# Reviewing a minibinder against the chaperone modulatory protein CbpM

## The starting design

The starting design was a three-helix minibinder of 77 residues, set against the helical C-terminal stretch of CbpM from Rhodobacterales. All structures and binding outcomes described here were computed, and none was measured.

Target sequence: MKPATVQTAVVVSLSLDELCRFCQADRNWIIDLVEHGVLEPEGASVQSWQFHSVSIARAKKARRLNRDLGVNTAGVALVLDLLAEREEMLRRLAVLGDG

Starting binder: MSALARRAARMTPREKLREVNQLIREGEESYRRQSRRLEAIGGEGSGVTADAFNRFFDRLFAPFYSVRERLERRVRQ

Structure prediction before any mutation:
């Protein structure tokens, strides 16, 4: 039995349909994001997928890239991979440029 | 003060330049990986042309090249 206090503090896991509603995105768009590794839900199948709430922010970023740059889901994956690698490199750069 | 900041405080300009060159190499390697994926998909599959992706990379990494340029000037003197 789960402690009631823990349940009230937990950010909810989202089904595919719930994530689509939060992101105002087509179901197939979100499935494509999973297939390209942009999103990594728990669960063995589309019907059982559970997305962590941080997936909302990542899916919204993907949607913005699609809308603003005209990239599809494959292009979004490429851009996000580059941005993620850059983010760590920016932290290393910051301490080198203070002079 | 972070461990990165402590290490950087002890570095000479030449040592910092070596580190920035390594960061730039890492960024260029990442760009090449993503460019190969873009070519494998083709223009219709990705929605991004090679030229657009190149301009995006240049914008994202401009700060790295700027820091390198400043360090190169310091190392020469």
């Amino acid at each position: 039995m789960k402690p009631a206090t823990v349940q009230t503090a937990v950010v909810v896991s989202l089904s595919l349909d719930e994530l689509c509603r939060f992101c105002q995105a087509d179901r197939n768009w979100i499935i494509d994001l999973v297939e390209h590794g942009v999103l990594e839900p728990e669960g063995a199948s589309v019907q059982s997928w559970q997305f962590h709430s941080v997936s909302i922010a990542r899916a919204k970023k993907a949607r913005r890239l699609n809308r603003d740059l005209g990239v599809n889901t494959a292009g979004v994956a490429l851009v996000l991979d580059l941005l993620a690698e850059r983010e760590e490199m920016l932290r290393r750069l910051a301490v080198l440029g203070d002079g | 003060m972070s461990a990165l900041a402590r290490r950087a405080a002890r570095m000479t300009p030449r040592e910092k330049l070596r580190e920035v060159n390594q960061l730039i190499r890492e960024g260029e390697e990442s760009y090449r990986r993503q460019s190969r994926r873009l070519e494998a998909i083709g223009g219709e599959g990705s929605g991004v042309t090679a030229d657009a992706f190149n301009r995006f990379f240049d914008r994202l990494f401009a700060p790295f090249y700027s820091v390198r340029e400043r360090l190169e000037r310091r190392v020469r003197q």

The binder's second and third helices flanked a nonpolar strip running from target Leu78 to Leu96. Binder Leu38 and Ile41 covered one end, Phe53, Phe57 and Phe61 gathered around target Leu82, and Leu23 and Phe64 met target Met89 and Leu93. Alongside, binder Glu26, Arg33 and Arg37 formed salt bridges with target Arg92, Glu85 and Asp81. The first helix rested on target Val95, and the loop between the second and third helices reached target Asn72.

Each variant was compared with the working design, the best one up to that point. All changes were to the binder, and because they came in groups, explanations for single positions are inferences.

## Alanine 8 to valine, glutamine 34 to arginine, leucine 38 to glutamate

These changes were predicted to be damaging, and the starting design was retained. In the second helix, Glu38 lost leucine's contact with target Leu78, plausibly because a charge suits that greasy surface poorly. Arg34 gained a salt bridge to target Glu85, but binder Arg33 lost its own. Val8 extended its reach to target Leu96.

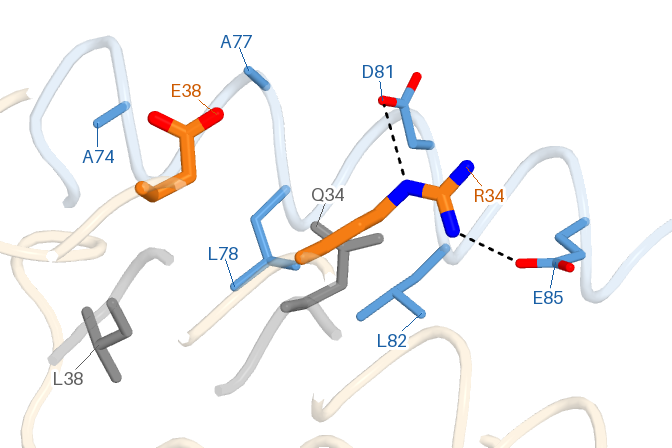
Glutamine 34 to arginine and leucine 38 to glutamate near target Leu78, Asp81 and Glu85, with old side chains gray, new ones orange and target residues blue. Throughout, dashed lines are the polar contacts of just the one model drawn; the text goes by what most predictions agree on, which may be fewer bonds.

## Arginine 59 to asparagine, proline 63 to histidine, arginine 70 to glutamine

The predicted effect was positive, and this variant became the working design. In the third helix, Asn59 hydrogen-bonded to target Arg86, where arginine had made no lasting contact and may have been repelled. His63 settled against target Leu90, whereas proline had only grazed Leu93; removing proline may also have steadied the helix. Gln70 remained peripheral.

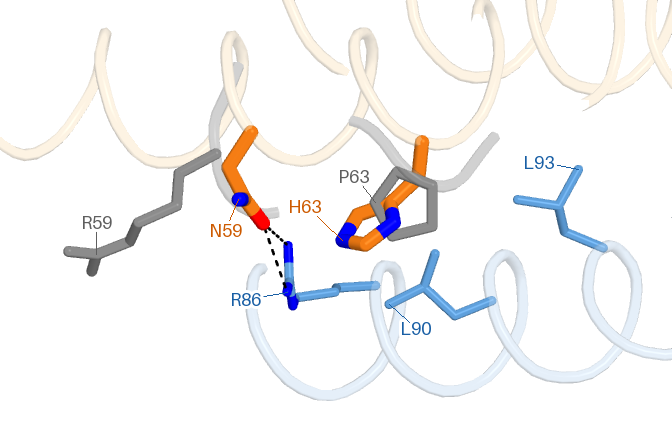
Proline 63 to histidine and arginine 59 to asparagine beside target Arg86, Leu90 and Leu93, with the old binder laid onto the new pose.

## Alanine 5 to glycine, alanine 50 to proline, arginine 55 to alanine

This group was predicted to be advantageous and was carried forward into the working design. The contacts did not explain the gain. Position 5, in the first helix, still only brushed target Val95, while positions 50 and 55, in the third, stayed clear of the target.

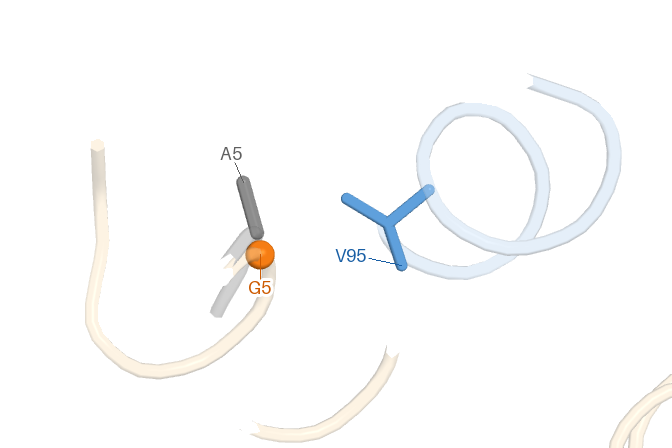
Alanine 5 to glycine near target Val95.

## Glutamine 34 to leucine, valine 67 to leucine, leucine 71 to asparagine

The predicted effect was negative. Leu34 added contact with target Leu78, Leu67 spread from target Leu93 to Leu96 and Gly97, and Asn71 stayed marginal. However, binder Lys16 lost target Leu96 and Val20 lost Leu93, so the larger residue at 67 may have displaced its neighbors.

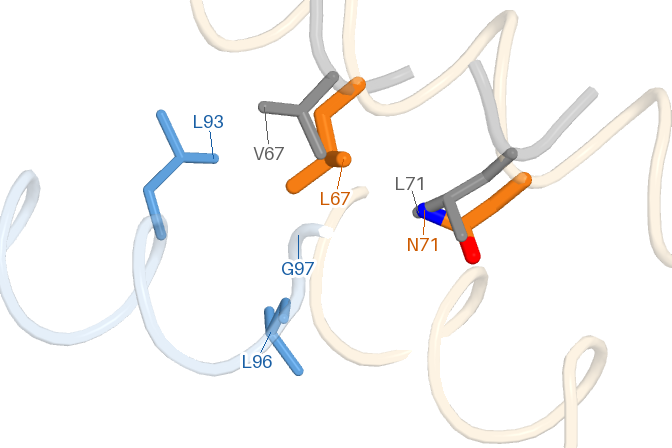
Valine 67 to leucine and leucine 71 to asparagine near target Leu93, Leu96 and Gly97.

## Arginine 33 to valine, asparagine 59 to histidine, leucine 71 to serine

These changes were predicted to be tolerated, without improvement, so the working design stood. Val33 gave up the salt bridge to target Glu85, and His59 lost the hydrogen bond to target Arg86, suggesting that neither polar link was essential. Ser71, like leucine, only skimmed target Leu96.

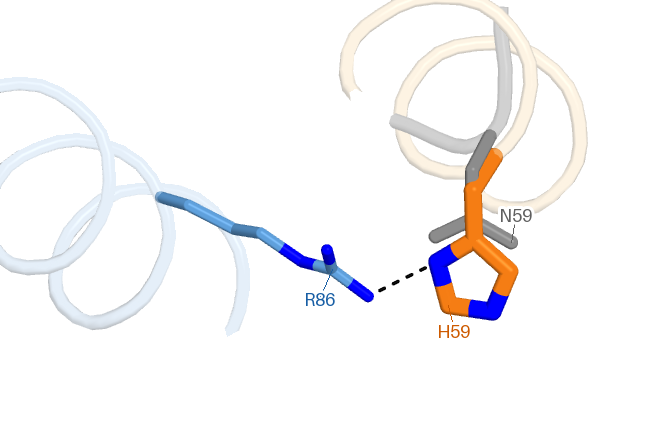
Asparagine 59 to histidine beside target Arg86.

## Valine 20 to threonine, isoleucine 41 to methionine, phenylalanine 57 to threonine

This variant was predicted to be damaging. Thr20, similar in shape to valine but more polar, largely let go of target Leu93 and Leu96, and the small Thr57 no longer reached target Leu82. Met41 kept isoleucine's partners, target Ala74 and Leu78, which made lost packing at the other positions the likelier cause.

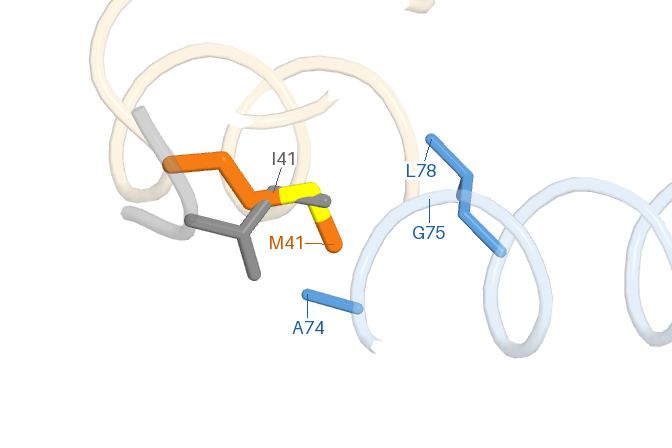
Isoleucine 41 to methionine near target Ala74, Gly75 and Leu78.

## Glycine 27 to aspartate, valine 48 to glutamate, glutamine 70 to glycine

Here the predicted effect was negative. In the loop, Glu48 lost valine's contact with target Gly75, and binder Ser46 lost its backbone hydrogen bond to target Asn72. Asp27 brought a charge against nonpolar target Met89, probably a poor match, while Gly70 shed only a faint contact.

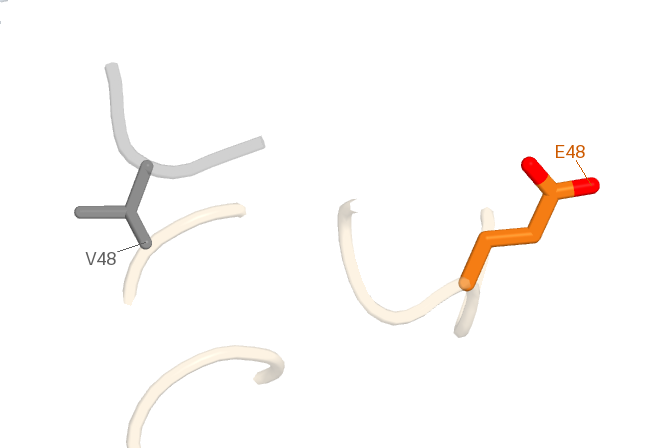
Valine 48 to glutamate, with the old binder laid onto the new pose and no target residue close enough to draw.

## Leucine 4 to tyrosine, arginine 37 to glycine, glycine 47 to alanine

Together these were predicted to be damaging. Gly37 surrendered both the packing on target Leu78 and the salt bridge to Asp81, and may have loosened the second helix. Ala47 met target Val71, but the loop's links to target Asn72 through Ser46 and to Gly75 through Val48 disappeared. Tyr4 traded target Arg91 for Leu96.

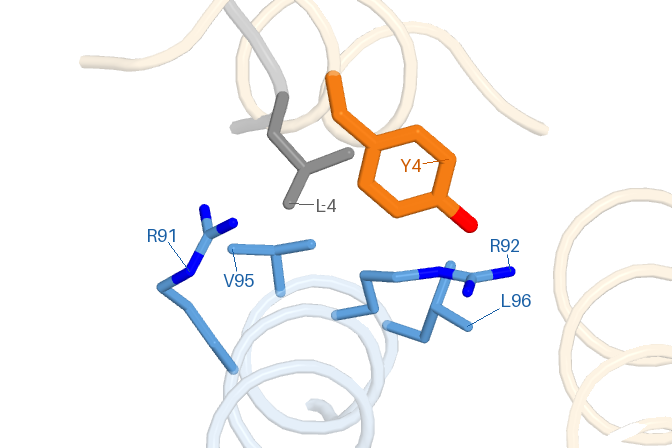
Leucine 4 to tyrosine near target Arg91, Arg92, Val95 and Leu96.

## Leucine 4 to arginine, methionine 11 to phenylalanine, serine 35 to valine

The predicted effect was neutral, leaving the working design in place. Arg4 and Phe11 both left the target, and binder Ala8 lost target Val95, so the first helix and its following loop seemed to contribute little. Position 35 made no lasting contact before or after.

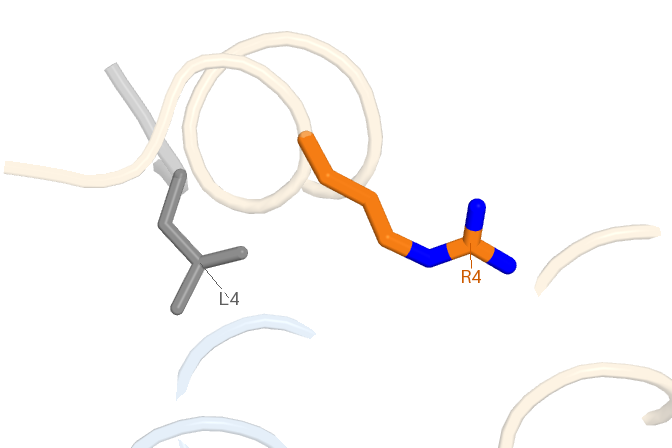
Leucine 4 to arginine, with the old binder laid onto the new pose and no target residue close enough to draw.

## Glutamate 26 to tryptophan, arginine 37 to tryptophan, valine 67 to histidine

These changes were predicted to be tolerated but offered no gain. Both tryptophans traded salt bridges for broad packing, Trp26 across target Glu85, Glu88, Met89 and Arg92, and Trp37 across Ala77, Leu78 and Asp81. His67 kept target Leu93. Contacts lost by binder Val20 and Leu23 may have offset the new surface.

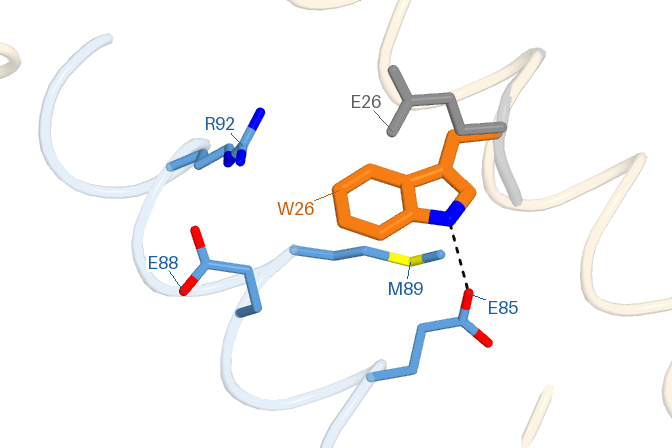
Glutamate 26 to tryptophan beside target Glu85, Glu88, Met89 and Arg92.

## Leucine 38 to asparagine, isoleucine 41 to threonine, phenylalanine 53 to aspartate

The predicted effect was strongly negative, and the binder could not be placed reliably. The original side chains had covered target Ala74, Leu78 and Leu82. Making them all polar probably removed a hydrophobic anchor and may have weakened the binder's own core.

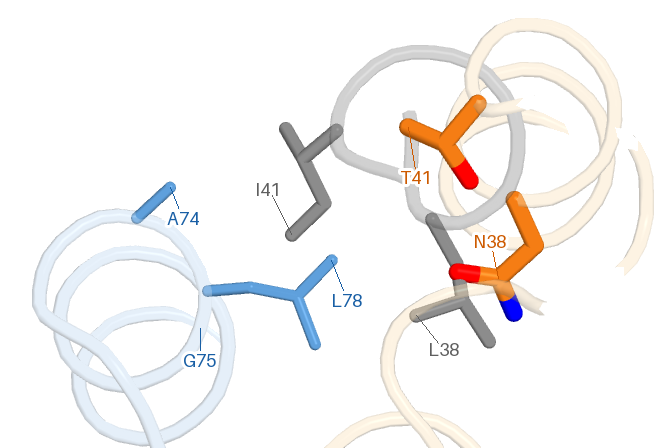
Isoleucine 41 to threonine and leucine 38 to asparagine near target Ala74, Gly75 and Leu78, with the variant laid onto the earlier design's pose.

## Glutamine 22 to arginine, glutamate 26 to leucine, serine 46 to alanine

This group was predicted to be tolerated, though it did not replace the working design. Ala46 kept the hydrogen bond to target Asn72, which used only backbone atoms. Leu26 dropped the salt bridge to target Arg92, again suggesting that it was dispensable, and position 22 stayed off the interface.

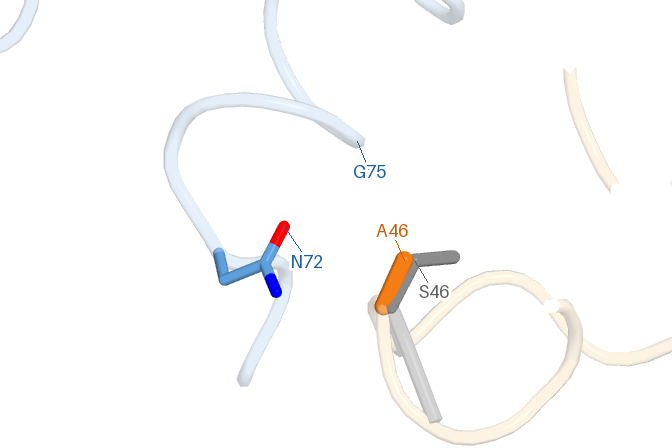
Serine 46 to alanine near target Asn72 and Gly75.

## Lysine 16 to isoleucine, glutamate 19 to arginine, valine 48 to leucine

These changes were predicted to be damaging. Ile16 and Arg19, in the second helix, both kept target Leu96. The longer Leu48 shifted from target Gly75 to Leu78 and Val79, and several contacts near the binder's N-terminus disappeared. The contacts pointed to no clear cause.

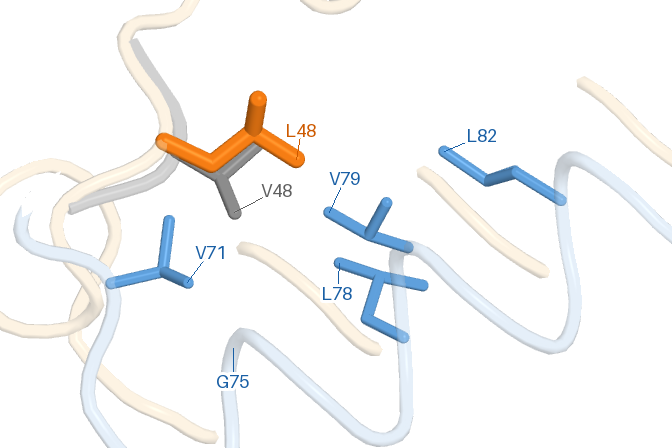
Valine 48 to leucine near target Gly75, Leu78 and Val79.

## Valine 20 to aspartate, arginine 37 to leucine, leucine 60 to proline

This variant was predicted to be severely damaging, with no dependable binding arrangement. Asp20 put a charge where valine had met target Leu93 and Leu96, and Leu37 could not form the salt bridge to Asp81. Pro60 replaced a contact with target Leu90 and probably disrupted the third helix.

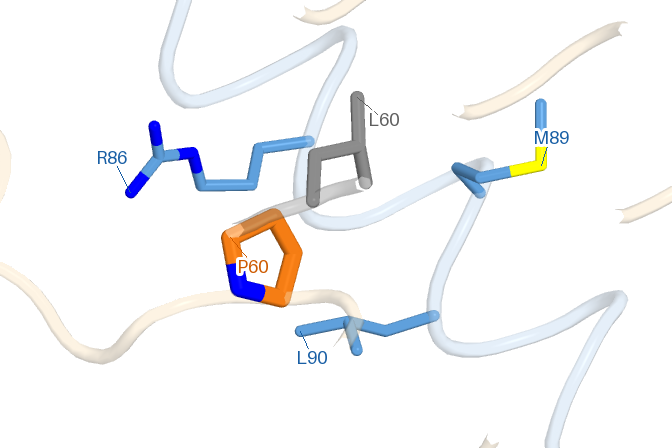
Leucine 60 to proline near target Arg86, Met89 and Leu90.

## Glutamate 19 to arginine, glutamine 34 to serine, phenylalanine 56 to tyrosine

The predicted effect was neutral, and the working design stayed. Tyr56 kept its ring against target Leu82 and Arg86, losing Leu83 but hydrogen-bonding to the Leu82 backbone. The shorter Ser34 withdrew from target Leu82. Arg19 again kept target Leu96, so it was unlikely to have caused the earlier decline alone.

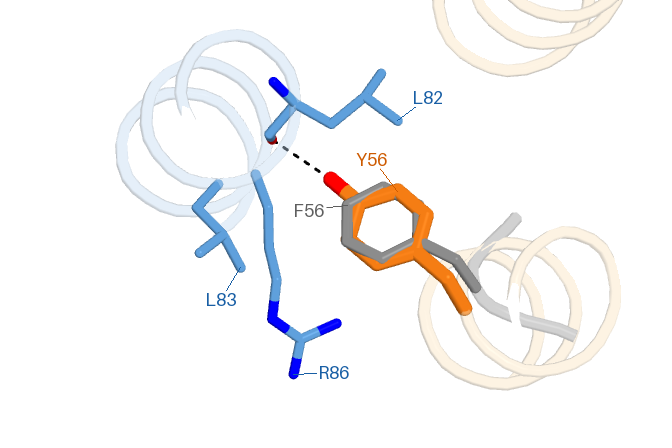
Phenylalanine 56 to tyrosine beside target Leu82, Leu83 and Arg86.

## Phenylalanine 57 to leucine, leucine 60 to asparagine, leucine 71 to tyrosine

The predicted effect was sharply negative. Leu57 fell short of target Leu82, Asn60 left target Leu90 for a hydrogen bond to Arg86, and binder Val20 lost both its partners. Tyr71 bonded to the backbone of target Leu96, but new hydrogen bonds apparently could not replace the nonpolar packing.

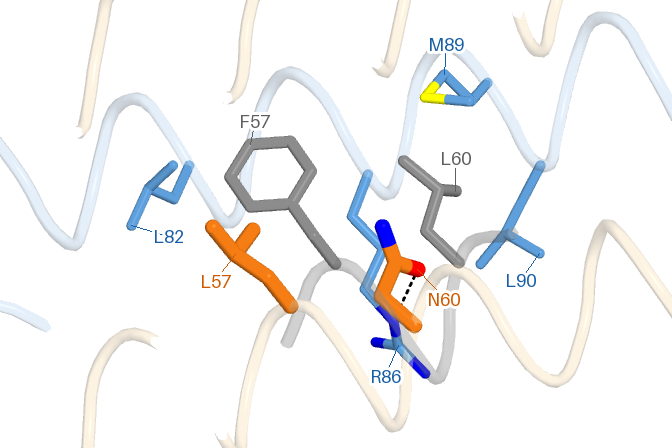
Leucine 60 to asparagine and phenylalanine 57 to leucine near target Leu82, Arg86, Met89 and Leu90.

## Leucine 38 to methionine, phenylalanine 64 to asparagine, valine 67 to alanine

This combination was predicted to be damaging. Short, polar Asn64 lost target Met89 and only grazed Leu93, probably leaving that patch poorly covered. Met38 and Ala67 retained their contacts with target Leu78 and Leu93, respectively.

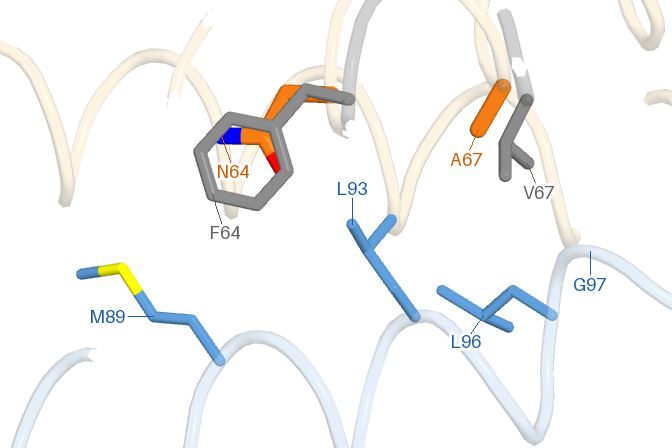
Valine 67 to alanine and phenylalanine 64 to asparagine near target Met89, Leu93 and Leu96.

## Glutamate 19 to valine, phenylalanine 53 to tyrosine, phenylalanine 64 to lysine

These changes were predicted to be tolerated, with no advance on the working design. Unlike asparagine, Lys64 still lay against target Met89 and Leu93, suggesting that its long carbon chain could stand in for the ring. Tyr53 kept target Leu82, and Val19 kept Leu96.

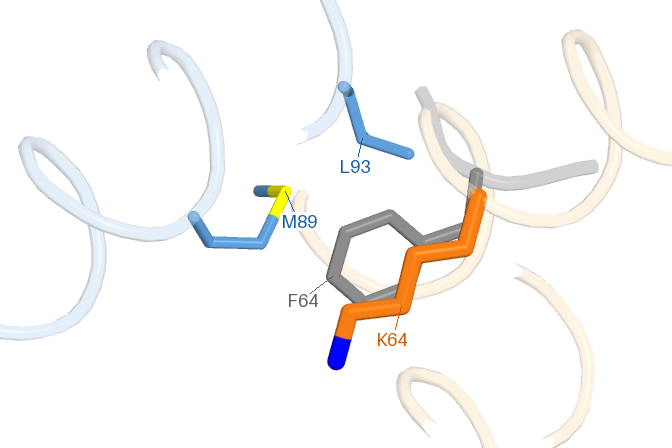
Phenylalanine 64 to lysine beside target Met89 and Leu93.

## Leucine 23 to asparagine, isoleucine 41 to methionine, valine 48 to threonine

This variant was predicted to be highly damaging. Asn23 lost leucine's close fit against target Met89, Arg92 and Leu93, probably opening a gap in the nonpolar interface. Thr48 left target Gly75, and binder Ser46 lost its bond to target Asn72. Met41 kept its partners and added Gly75.

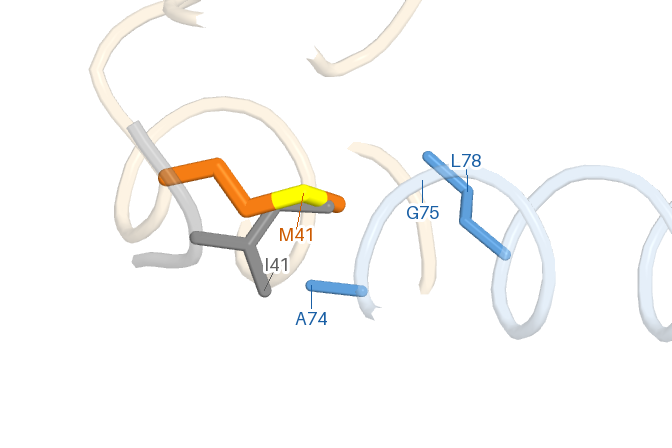
Isoleucine 41 to methionine beside target Ala74, Gly75 and Leu78.

## The final design and what the target favors

The best design overall carried Gly5, Pro50, Ala55, Asn59, His63 and Gln70. It was predicted to bind far better than the starting design, with a confidently modelled interface.

Final binder: MSALGRRAARMTPREKLREVNQLIREGEESYRRQSRRLEAIGGEGSGVTPDAFNAFFDNLFAHFYSVREQLERRVRQ

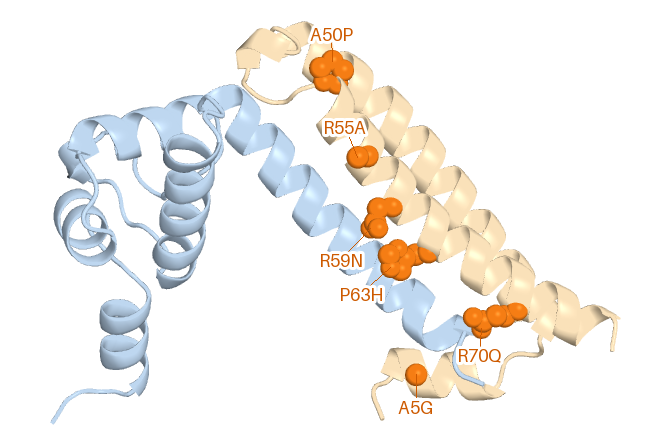
The whole final complex, with the target pale blue, the binder pale orange and side chains that differ from the start shown as orange spheres.

The predictions favored continuous nonpolar cover of the target's helical strip: binder Leu38 and Ile41 on target Leu78, aromatic rings at 53, 56 and 57 around Leu82, Leu60 on Leu90, and Val20 and Leu23 toward Leu93. Position 64 appeared to need a side chain long enough to reach target Met89 and Leu93. In the loop, they favored Val48 and a backbone hydrogen bond from position 46 to target Asn72.

Near target Arg86 and Leu90, the predictions favored Asn59 and His63 over arginine and proline, though these changes were never separated. The salt bridges and first-helix contacts looked replaceable, and extra contacts did not guarantee a gain. The patterns to avoid were short polar or acidic residues on the nonpolar strip, smaller side chains at 57, and proline or glycine replacing contact residues within the long helices.